Reading antibody swaps against a Paenibacillus peptidase A2 protein

The target is the Peptidase A2 domain-containing protein from Paenibacillus: MKIAYDGQLLTTDISVCYQGRTLQIKDIIIDTGSSRTVFSPDVLEEIGVTYENGDPVYEAYGVGGTVPFYTKVMDQIEIDALRIENVEIDVGILPKSHKGLLGLDILKTYGFTVDMEKLELRRPSATTSPT

The starting antibody Fv, numbered sequentially along each chain, is: VH: QVQLQQSGPRLVRPSQTLSLTCAISGDSVSNALYSWSWIRQSPSRGLEWLGRTEVGSFQYNDYAVSVKSRITVNPDTSRNQFTLQLNSVTPEDTALYYCARGTFGPVRPGWLFDYWGQGTLVTVSS VL: QSALTQPASVSGSPGQSITISCTGTSSIVGKLNYVSWYQQHPDKAPKVLLYENKKRPSGVSSRFSGSKSGNTASLTISGLQAEDQADYHCSSSYQPWHSVFGGGTKLTVL

Predicted complex (target, then binder):
Amino acid sequence: MKIAYDGQLLTTDISVCYQGRTLQIKDIIIDTGSSRTVFSPDVLEEIGVTYENGDPVYEAYGVGGTVPFYTKVMDQIEIDALRIENVEIDVGILPKSHKGLLGLDILKTYGFTVDMEKLELRRPSATTSPT
Amino acid sequence: QVQLQQSGPRLVRPSQTLSLTCAISGDSVSNALYSWSWIRQSPSRGLEWLGRTEVGSFQYNDYAVSVKSRITVNPDTSRNQFTLQLNSVTPEDTALYYCARGTFGPVRPGWLFDYWGQGTLVTVSS
Amino acid sequence: QSALTQPASVSGSPGQSITISCTGTSSIVGKLNYVSWYQQHPDKAPKVLLYENKKRPSGVSSRFSGSKSGNTASLTISGLQAEDQADYHCSSSYQPWHSVFGGGTKLTVL
Repeated sequence: MKIAYDGQLLTTDISVCYQGRTLQIKDIIIDTGSSRTVFSPDVLEEIGVTYENGDPVYEAYGVGGTVPFYTKVMDQIEIDALRIENVEIDVGILPKSHKGLLGLDILKTYGFTVDMEKLELRRPSATTSPT
Repeated sequence: QVQLQQSGPRLVRPSQTLSLTCAISGDSVSNALYSWSWIRQSPSRGLEWLGRTEVGSFQYNDYAVSVKSRITVNPDTSRNQFTLQLNSVTPEDTALYYCARGTFGPVRPGWLFDYWGQGTLVTVSS
Repeated sequence: QSALTQPASVSGSPGQSITISCTGTSSIVGKLNYVSWYQQHPDKAPKVLLYENKKRPSGVSSRFSGSKSGNTASLTISGLQAEDQADYHCSSSYQPWHSVFGGGTKLTVL
């Protein structure tokens, strides 16, 4: 899957589905320095994602100070033809109005590889291991 | 190769702050692949997870509801360690305290605490 | 108060199989949760036995197996040995980032 590099950040596009509504979110940061995948509330509001009483809430400490986050279950996320169903993600305001971070909770779990030469985000091939 | 070495006082008076330190070798407290937790053990409650810090692009801190008003877990990247502060202790806080390295599962939740400190028995008594 | 329930004790004879249960709500031991198991000998820190419900770390005997059905996770020890006499703890997450342990089970090998 194609990724972009702006000289500072690697980004990719992610499709999310919530209660039958689908949104492609552009310019999601590929962030190997974050354990948690986070989307901006402004972006997810377009498909009806809002804080609801009983959603888990916690705080994160970033460069810009303390930021409240809440957790939502997406019906689906699609990354490079990988479709993840019933996936928990976090929602919170990000620095510099970034739209989201793709964190290690997804990148590590599904074995994504970042190819800087080709600017691609790829999953490991099932047949690449020596036999 | 990863080792967690605990230090701190073993006797604390009621109403004071319990402070413990966990020094890390063979890994970094700022390794975003892992989290750093305090867990205590007593005969009446068994193992009780108290809190965690994760350090990467963000610092995430999570605390058990039972202690959330009294607990702080702080990472110290310059010394490669993390600390527990538990305020306003009572005799009910008497326990064997462990630090532990953790990871979360591929689809949350689910935790594995793969390396543990040696344990520090802390007594809260007059 | 633990949100995960384990039996306080179990016992078995050498060579037998025994099973230790760990039960919680669907938000703690449900379809989306992964359960870990720890073995703890006296005066020692807990040691990882199983993770992700049934996976064994390197160096853990295949006599230890795990399963999960409904809201109950199970640890099974086959071919029981004297060295298996220990405390056993289950662990899961409560709300995505909160960890919880079961009350622990003392295994006695007769």

Nothing here is measured; every structure and outcome is a prediction.

Problem: A variant swaps heavy-chain Leu33 to Arg, Gly56 to Lys and Arg108 to Asn. Leu33 and Gly56 only graze the target, while Arg108 forms salt bridges with target Asp90 and Asp105. Is predicted binding worse or better?

Solution: Far worse, with no reliable pose. Lost salt bridges or newly added positive charges could be responsible, but their effects cannot be separated.

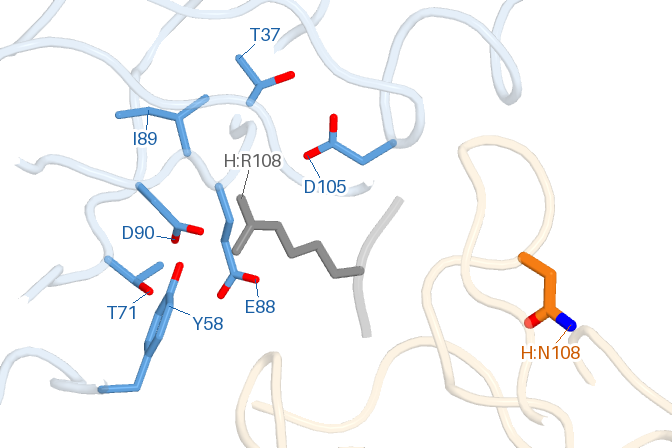
Heavy-chain Arg108 to Asn, overlaid on the earlier pose near target Asp90 and Asp105, with the old side chain gray, the new orange and target residues blue. Throughout, dashed lines are the polar contacts of just the one model drawn; the text goes by what most predictions agree on, which may be fewer bonds.

Problem: Heavy-chain Gln59 rests against target Tyr61, and their backbones share a hydrogen bond. Is Gln59 to Arg a predicted improvement or a regression?

Solution: Neither; it performs on par, so Gln stays. Arg makes the same contacts, probably because both side chains are flexible and neither supplies the hydrogen bond.

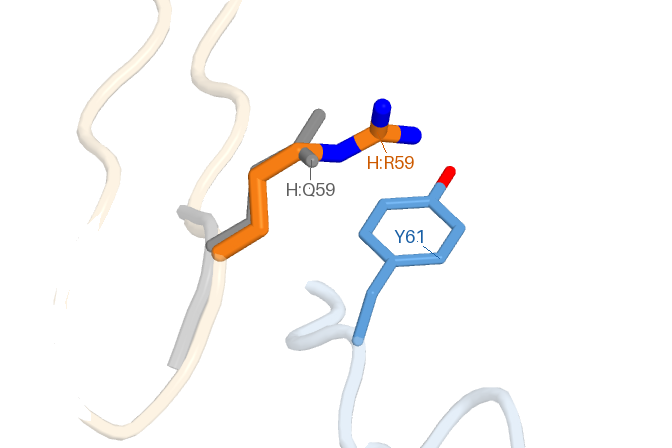
Heavy-chain Gln59 to Arg beside target Tyr61.

Problem: Heavy-chain Phe104 lies against target Ser35 and Asp105. Is the Phe104 to Ala variant predicted to bind more strongly?

Solution: No, it appears to bind more weakly. Its placement is uncertain, but a lone methyl likely covers too little of this surface.

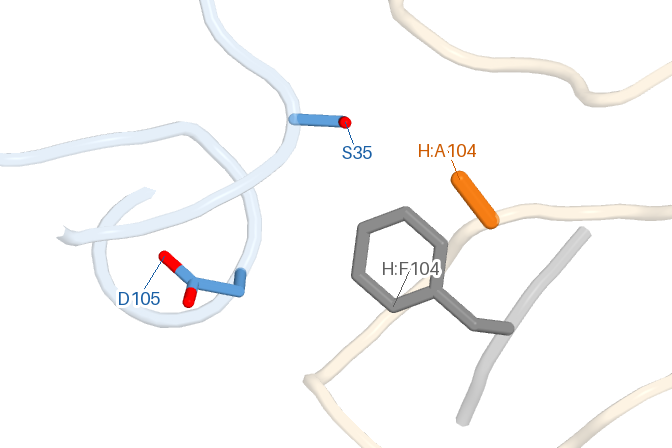
Heavy-chain Phe104 to Ala near target Ser35 and Asp105.

Problem: Heavy-chain Gln59 to Trp changes the neighbor of target Tyr61. Where is this variant predicted to land relative to the best design so far?

Solution: Far below it, without a convincing pose. Since Arg is tolerated, the trouble may be the rigid, broad ring rather than length.

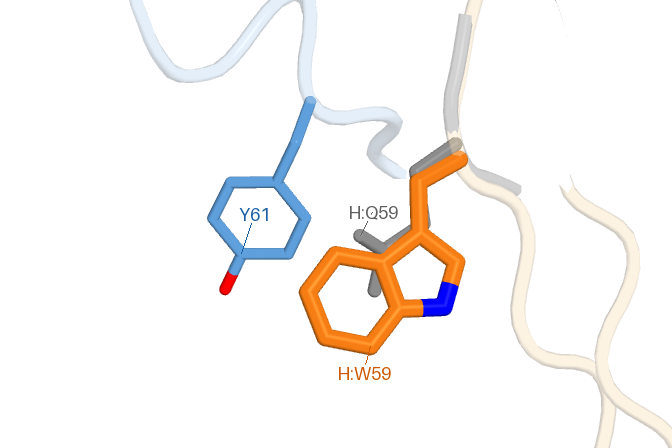
Heavy-chain Gln59 to Trp beside target Tyr61.

Problem: Heavy-chain Arg108 pairs with target Asp90 and Asp105, and light-chain Trp97 leans on target Arg36 and Tyr58. Is predicted binding worse or better with Arg108 to Asn plus Trp97 to Tyr?

Solution: Neither; it is about unchanged, and neither swap is kept. Asn108 loses the salt bridges, while Tyr97 retains the ring contacts and hydrogen-bonds to target Asp90. That gain may offset the loss, or the bridges may matter less than they seem to.

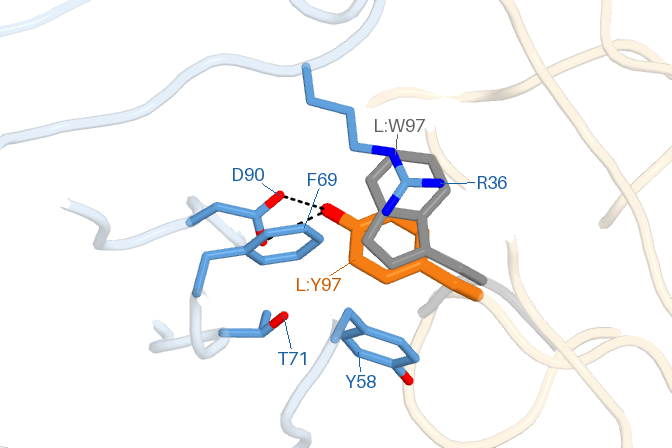
Light-chain Trp97 to Tyr among target Arg36, Tyr58 and Asp90.

Problem: Heavy-chain Tyr60 nestles among target Arg36, Tyr58, Ala60 and Phe69. In predicted binding, is Tyr60 to Thr an improvement or a regression?

Solution: A large regression, leaving no trustworthy pose. Thr keeps a hydroxyl but is probably too short to replace the ring's packing.

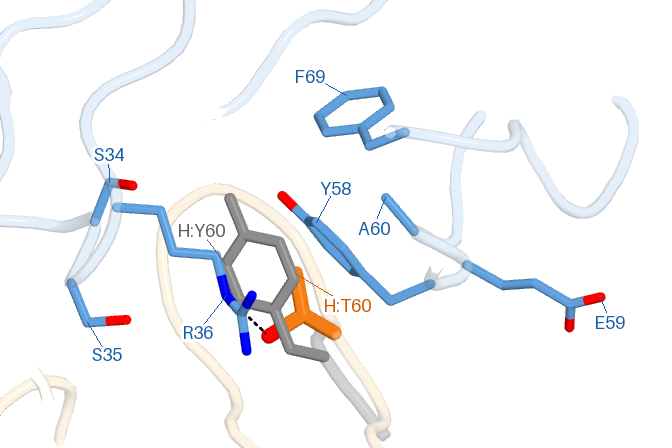
Heavy-chain Tyr60 to Thr among target Arg36, Tyr58 and Phe69.

Problem: Heavy-chain Ala32, in CDR-H1, touches target Gly33. Is the Ala32 to Val variant predicted to bind more strongly?

Solution: Yes, and it becomes the best design so far. Val keeps that contact and reaches target Ser34 and Leu104, suggesting that its extra methyl groups fill spare room between a loop and a helix.

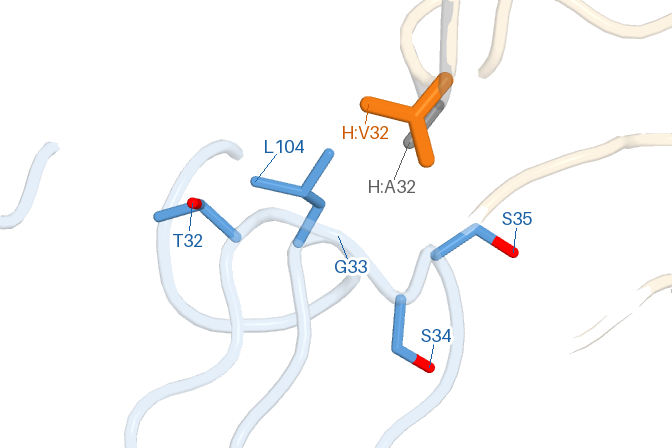
Heavy-chain Ala32 to Val near target Gly33, Ser34 and Leu104.

Problem: Heavy-chain Phe58, in CDR-H2, contacts target Ala60, Gly62, Leu94 and Leu101. Where does Phe58 to Met land in the predictions?

Solution: Above the best design so far, so Met is carried forward. It settles against target Phe69 and Pro95, while heavy-chain Phe104 picks up contact with target Asp105. A flexible side chain may fit this hydrophobic patch better than a ring.

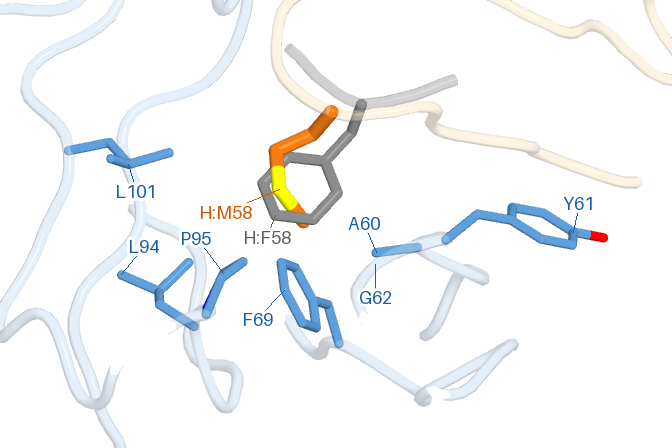
Heavy-chain Phe58 to Met among target Phe69, Pro95 and Leu101.

Problem: Heavy-chain Gln59 still lies along target Tyr61. In this updated design, is predicted binding worse or better with Gln59 to Arg?

Solution: Neither, and Gln stays. Arg preserves the local contacts, and although heavy-chain Val32 loses touch with target Leu104, the net effect appears negligible.

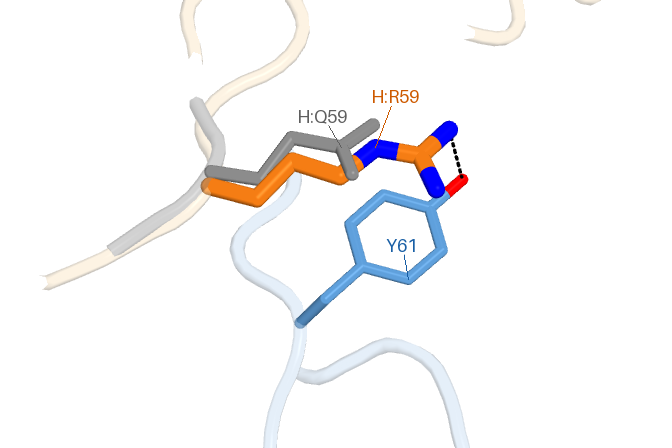
Heavy-chain Gln59 to Arg against target Tyr61.

Problem: A variant swaps heavy-chain Val32 to Lys, Gly56 to Asn and Val107 to Glu. Val32 contacts target Gly33, Ser34 and Leu104, Gly56 skims target Gly33, and Val107 meets target Pro130. Is this a predicted improvement or a regression?

Solution: A large regression, with no dependable pose. Putting charges at two nonpolar contacts may be costly, as may losing glycine's flexibility; no single swap can be blamed.

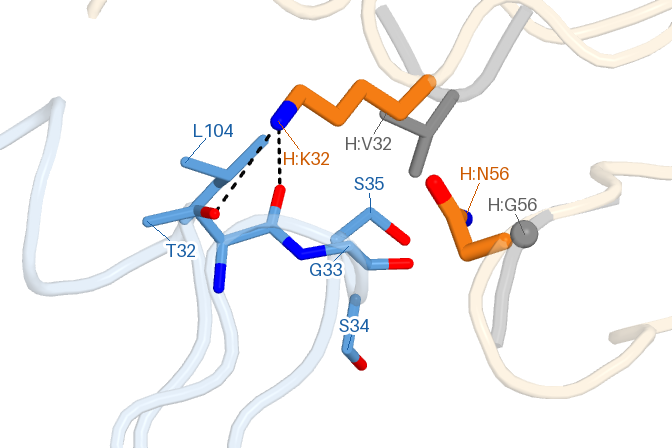
Heavy-chain Val32 to Lys and Gly56 to Asn near target Gly33 and Leu104.

Problem: Light-chain Trp97 packs against target Arg36 and Tyr58 and now hydrogen-bonds to target Asp90. Is the Trp97 to Ile variant predicted to bind more strongly?

Solution: No, it appears to bind far more weakly, and its pose is unresolved. Ile lacks the flat ring and hydrogen-bond donor that Trp and Tyr share, which likely explains the drop.

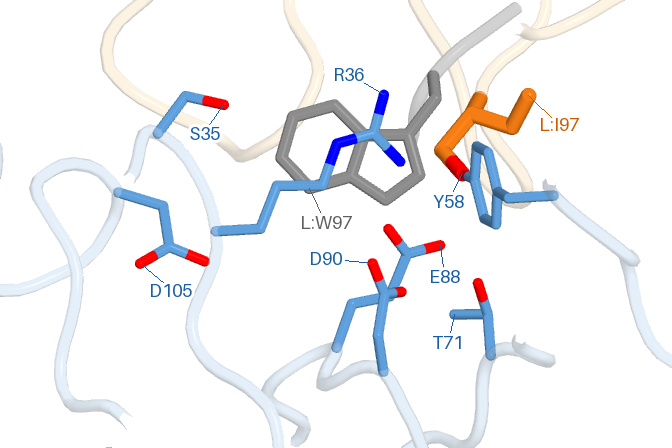
Light-chain Trp97 to Ile among target Arg36, Tyr58 and Asp90.

Problem: Heavy-chain Gln59 pairs its backbone with target Tyr61. Where is Gln59 to Tyr predicted to land?

Solution: Below the best design so far. The contacts are unchanged and do not explain this, though the Trp variant also suggests that rings suit this position poorly.

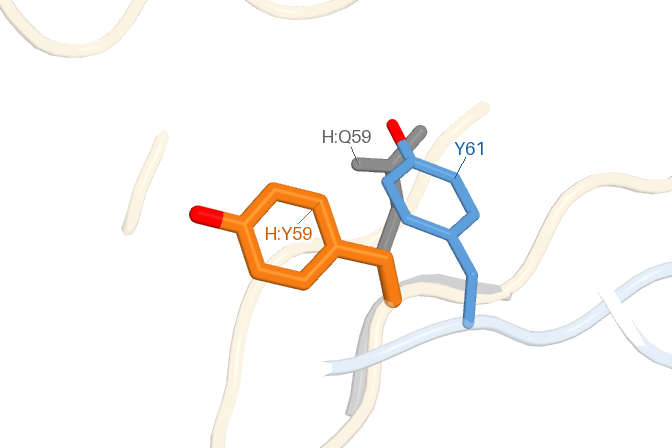
Heavy-chain Gln59 to Tyr beside target Tyr61.

Problem: Heavy-chain Gln59 and Asn61 both touch target Tyr61, Asn61 shares a backbone hydrogen bond with target Glu59, and heavy-chain Phe104 meets target Leu104 and Asp105. Is predicted binding worse or better with Gln59 to Arg, Asn61 to Tyr and Phe104 to Ile?

Solution: Better, and all three are kept. The backbone bonds persist, and the new heavy-chain Tyr61 lies against target Glu59 and Thr66. Ile104 touches target Ser35, and its backbone bonds to target Lys108. Heavy-chain Met58 gains target Leu101, while heavy-chain Tyr60 loses target Phe69. Since Arg59 alone is neutral, the benefit probably involves one or both of the other swaps.

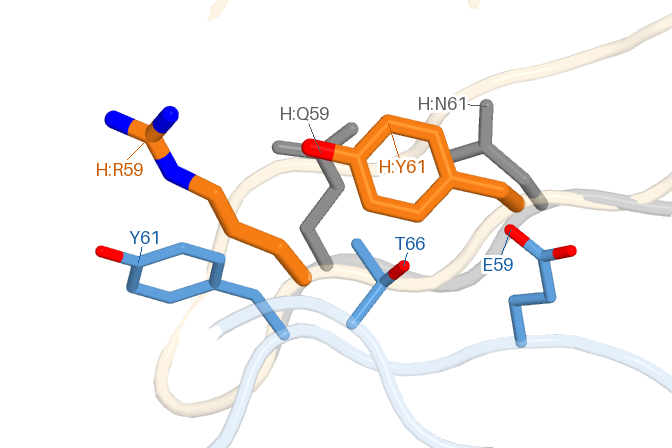
Heavy-chain Asn61 to Tyr and Gln59 to Arg near target Glu59, Tyr61 and Thr66.

Problem: Heavy-chain Ser57 hydrogen-bonds to target Asp31 and the backbone of target Gly33. Is Ser57 to Lys a predicted improvement or a regression?

Solution: A large regression, with no credible pose. Although Lys could in principle pair with the aspartate, it is probably too long for a site that holds a small hydroxyl closely.

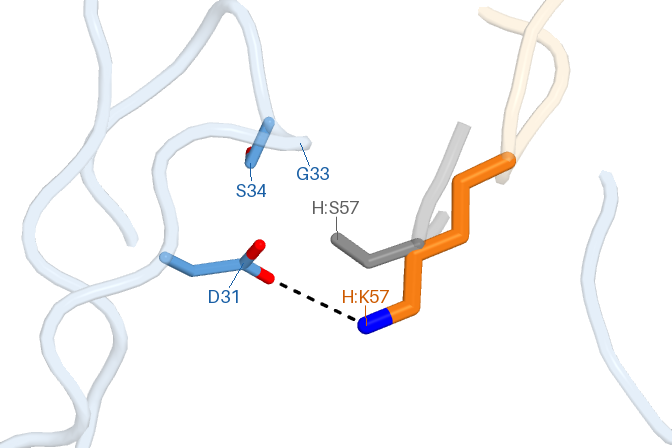
Heavy-chain Ser57 to Lys near target Asp31 and Gly33.

Problem: Heavy-chain Pro109 makes no lasting target contact, while light-chain Pro96 touches target Pro56, Thr71 and Glu88. Is the variant with Pro109 to Gly and Pro96 to Ala predicted to bind more strongly?

Solution: Yes, and both swaps are carried forward. Ala96 keeps only target Pro56 and Thr71, Gly109 remains without a stable partner, and heavy-chain Ile104 loses its hydrogen bond to target Lys108. These contacts do not explain the gain; removing prolines may let the loops relax.

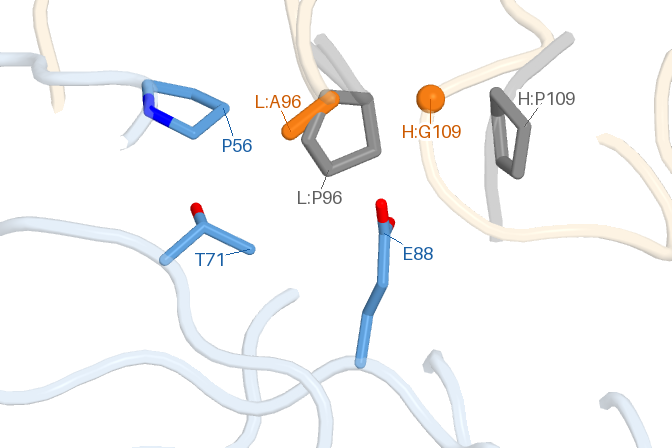
Light-chain Pro96 to Ala and heavy-chain Pro109 to Gly, with target Pro56, Thr71 and Glu88.

Problem: A variant swaps heavy-chain Gly56 to Leu, Met58 to Tyr and Tyr60 to Glu. Gly56 brushes target Gly33, Met58 contacts target Phe69, Pro95 and Leu101, and Tyr60 rests on target Arg36, Tyr58 and Ala60. Where is it predicted to land?

Solution: Far below the best design so far, with no clear pose. Losing the Tyr60 ring is a plausible cause, as with Thr, but added bulk at the other positions may contribute.

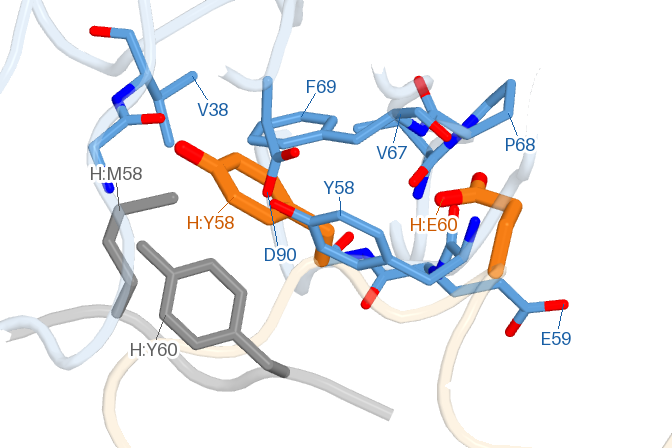
Heavy-chain Met58 to Tyr and Tyr60 to Glu, overlaid on the earlier pose near target Tyr58, Ala60 and Phe69.

Problem: Heavy-chain Glu54 bonds to target Ser35 and Arg36, heavy-chain Tyr60 adds a hydrogen bond with target Ser34 to its packing, and heavy-chain Arg108 pairs with target Glu88, Asp90 and Asp105. Is predicted binding worse or better with Glu54 to Gln, Tyr60 to Asp and Arg108 to Phe?

Solution: Far worse, and the variant cannot be placed reliably. Removing complementary charges along with the Tyr60 ring likely costs too much, though each swap's share is unknown.

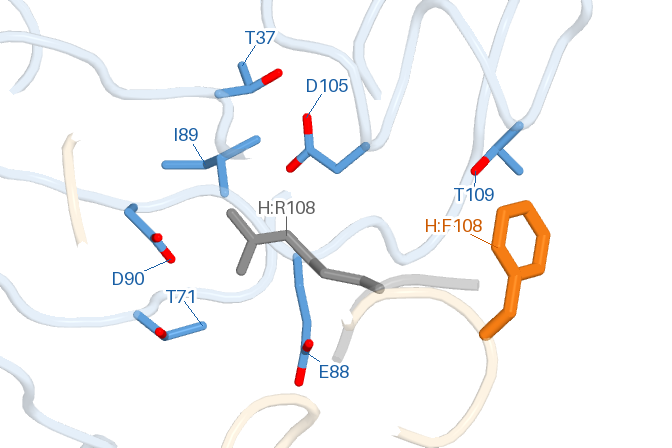
Heavy-chain Arg108 to Phe, overlaid on the earlier pose near target Glu88, Asp90 and Asp105.

The best design overall carries heavy-chain Val32, Met58, Arg59, Tyr61, Ile104 and Gly109 with light-chain Ala96, and is predicted to bind far better than the start: VH: QVQLQQSGPRLVRPSQTLSLTCAISGDSVSNVLYSWSWIRQSPSRGLEWLGRTEVGSMRYYDYAVSVKSRITVNPDTSRNQFTLQLNSVTPEDTALYYCARGTIGPVRGGWLFDYWGQGTLVTVSS VL: QSALTQPASVSGSPGQSITISCTGTSSIVGKLNYVSWYQQHPDKAPKVLLYENKKRPSGVSSRFSGSKSGNTASLTISGLQAEDQADYHCSSSYQAWHSVFGGGTKLTVL

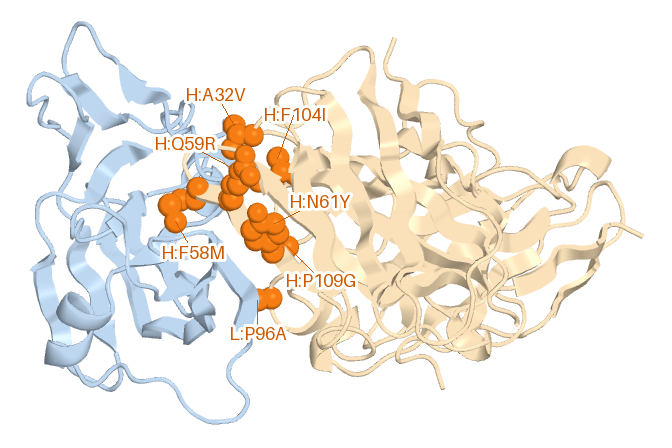
The final complex, with the target pale blue, the binder pale orange and side chains that differ from the start as orange spheres.

The predictions favor an interface centered on heavy-chain CDR-H2: a small hydrogen-bonding Ser at 57, a flexible hydrophobic Met at 58, an aromatic Tyr at 60, and backbone pairing from 59 and 61 to a target strand. Around it, they favor Val at heavy-chain 32, a sizable hydrophobic residue at heavy-chain 104, and an aromatic hydrogen-bond donor at light-chain 97. Heavy-chain Tyr61, Ile104 and Gly109 and light-chain Ala96 are supported only in combinations.

In the model, heavy-chain Glu54 and Asp62 complement target Arg36, and heavy-chain Arg108 meets an acidic patch, though Asn is tolerated there alongside light-chain Tyr97. The predictions argue against aromatic rings at heavy-chain 59, Lys at 57, Ala at 104, and removing the ring from heavy-chain 60 or light-chain 97.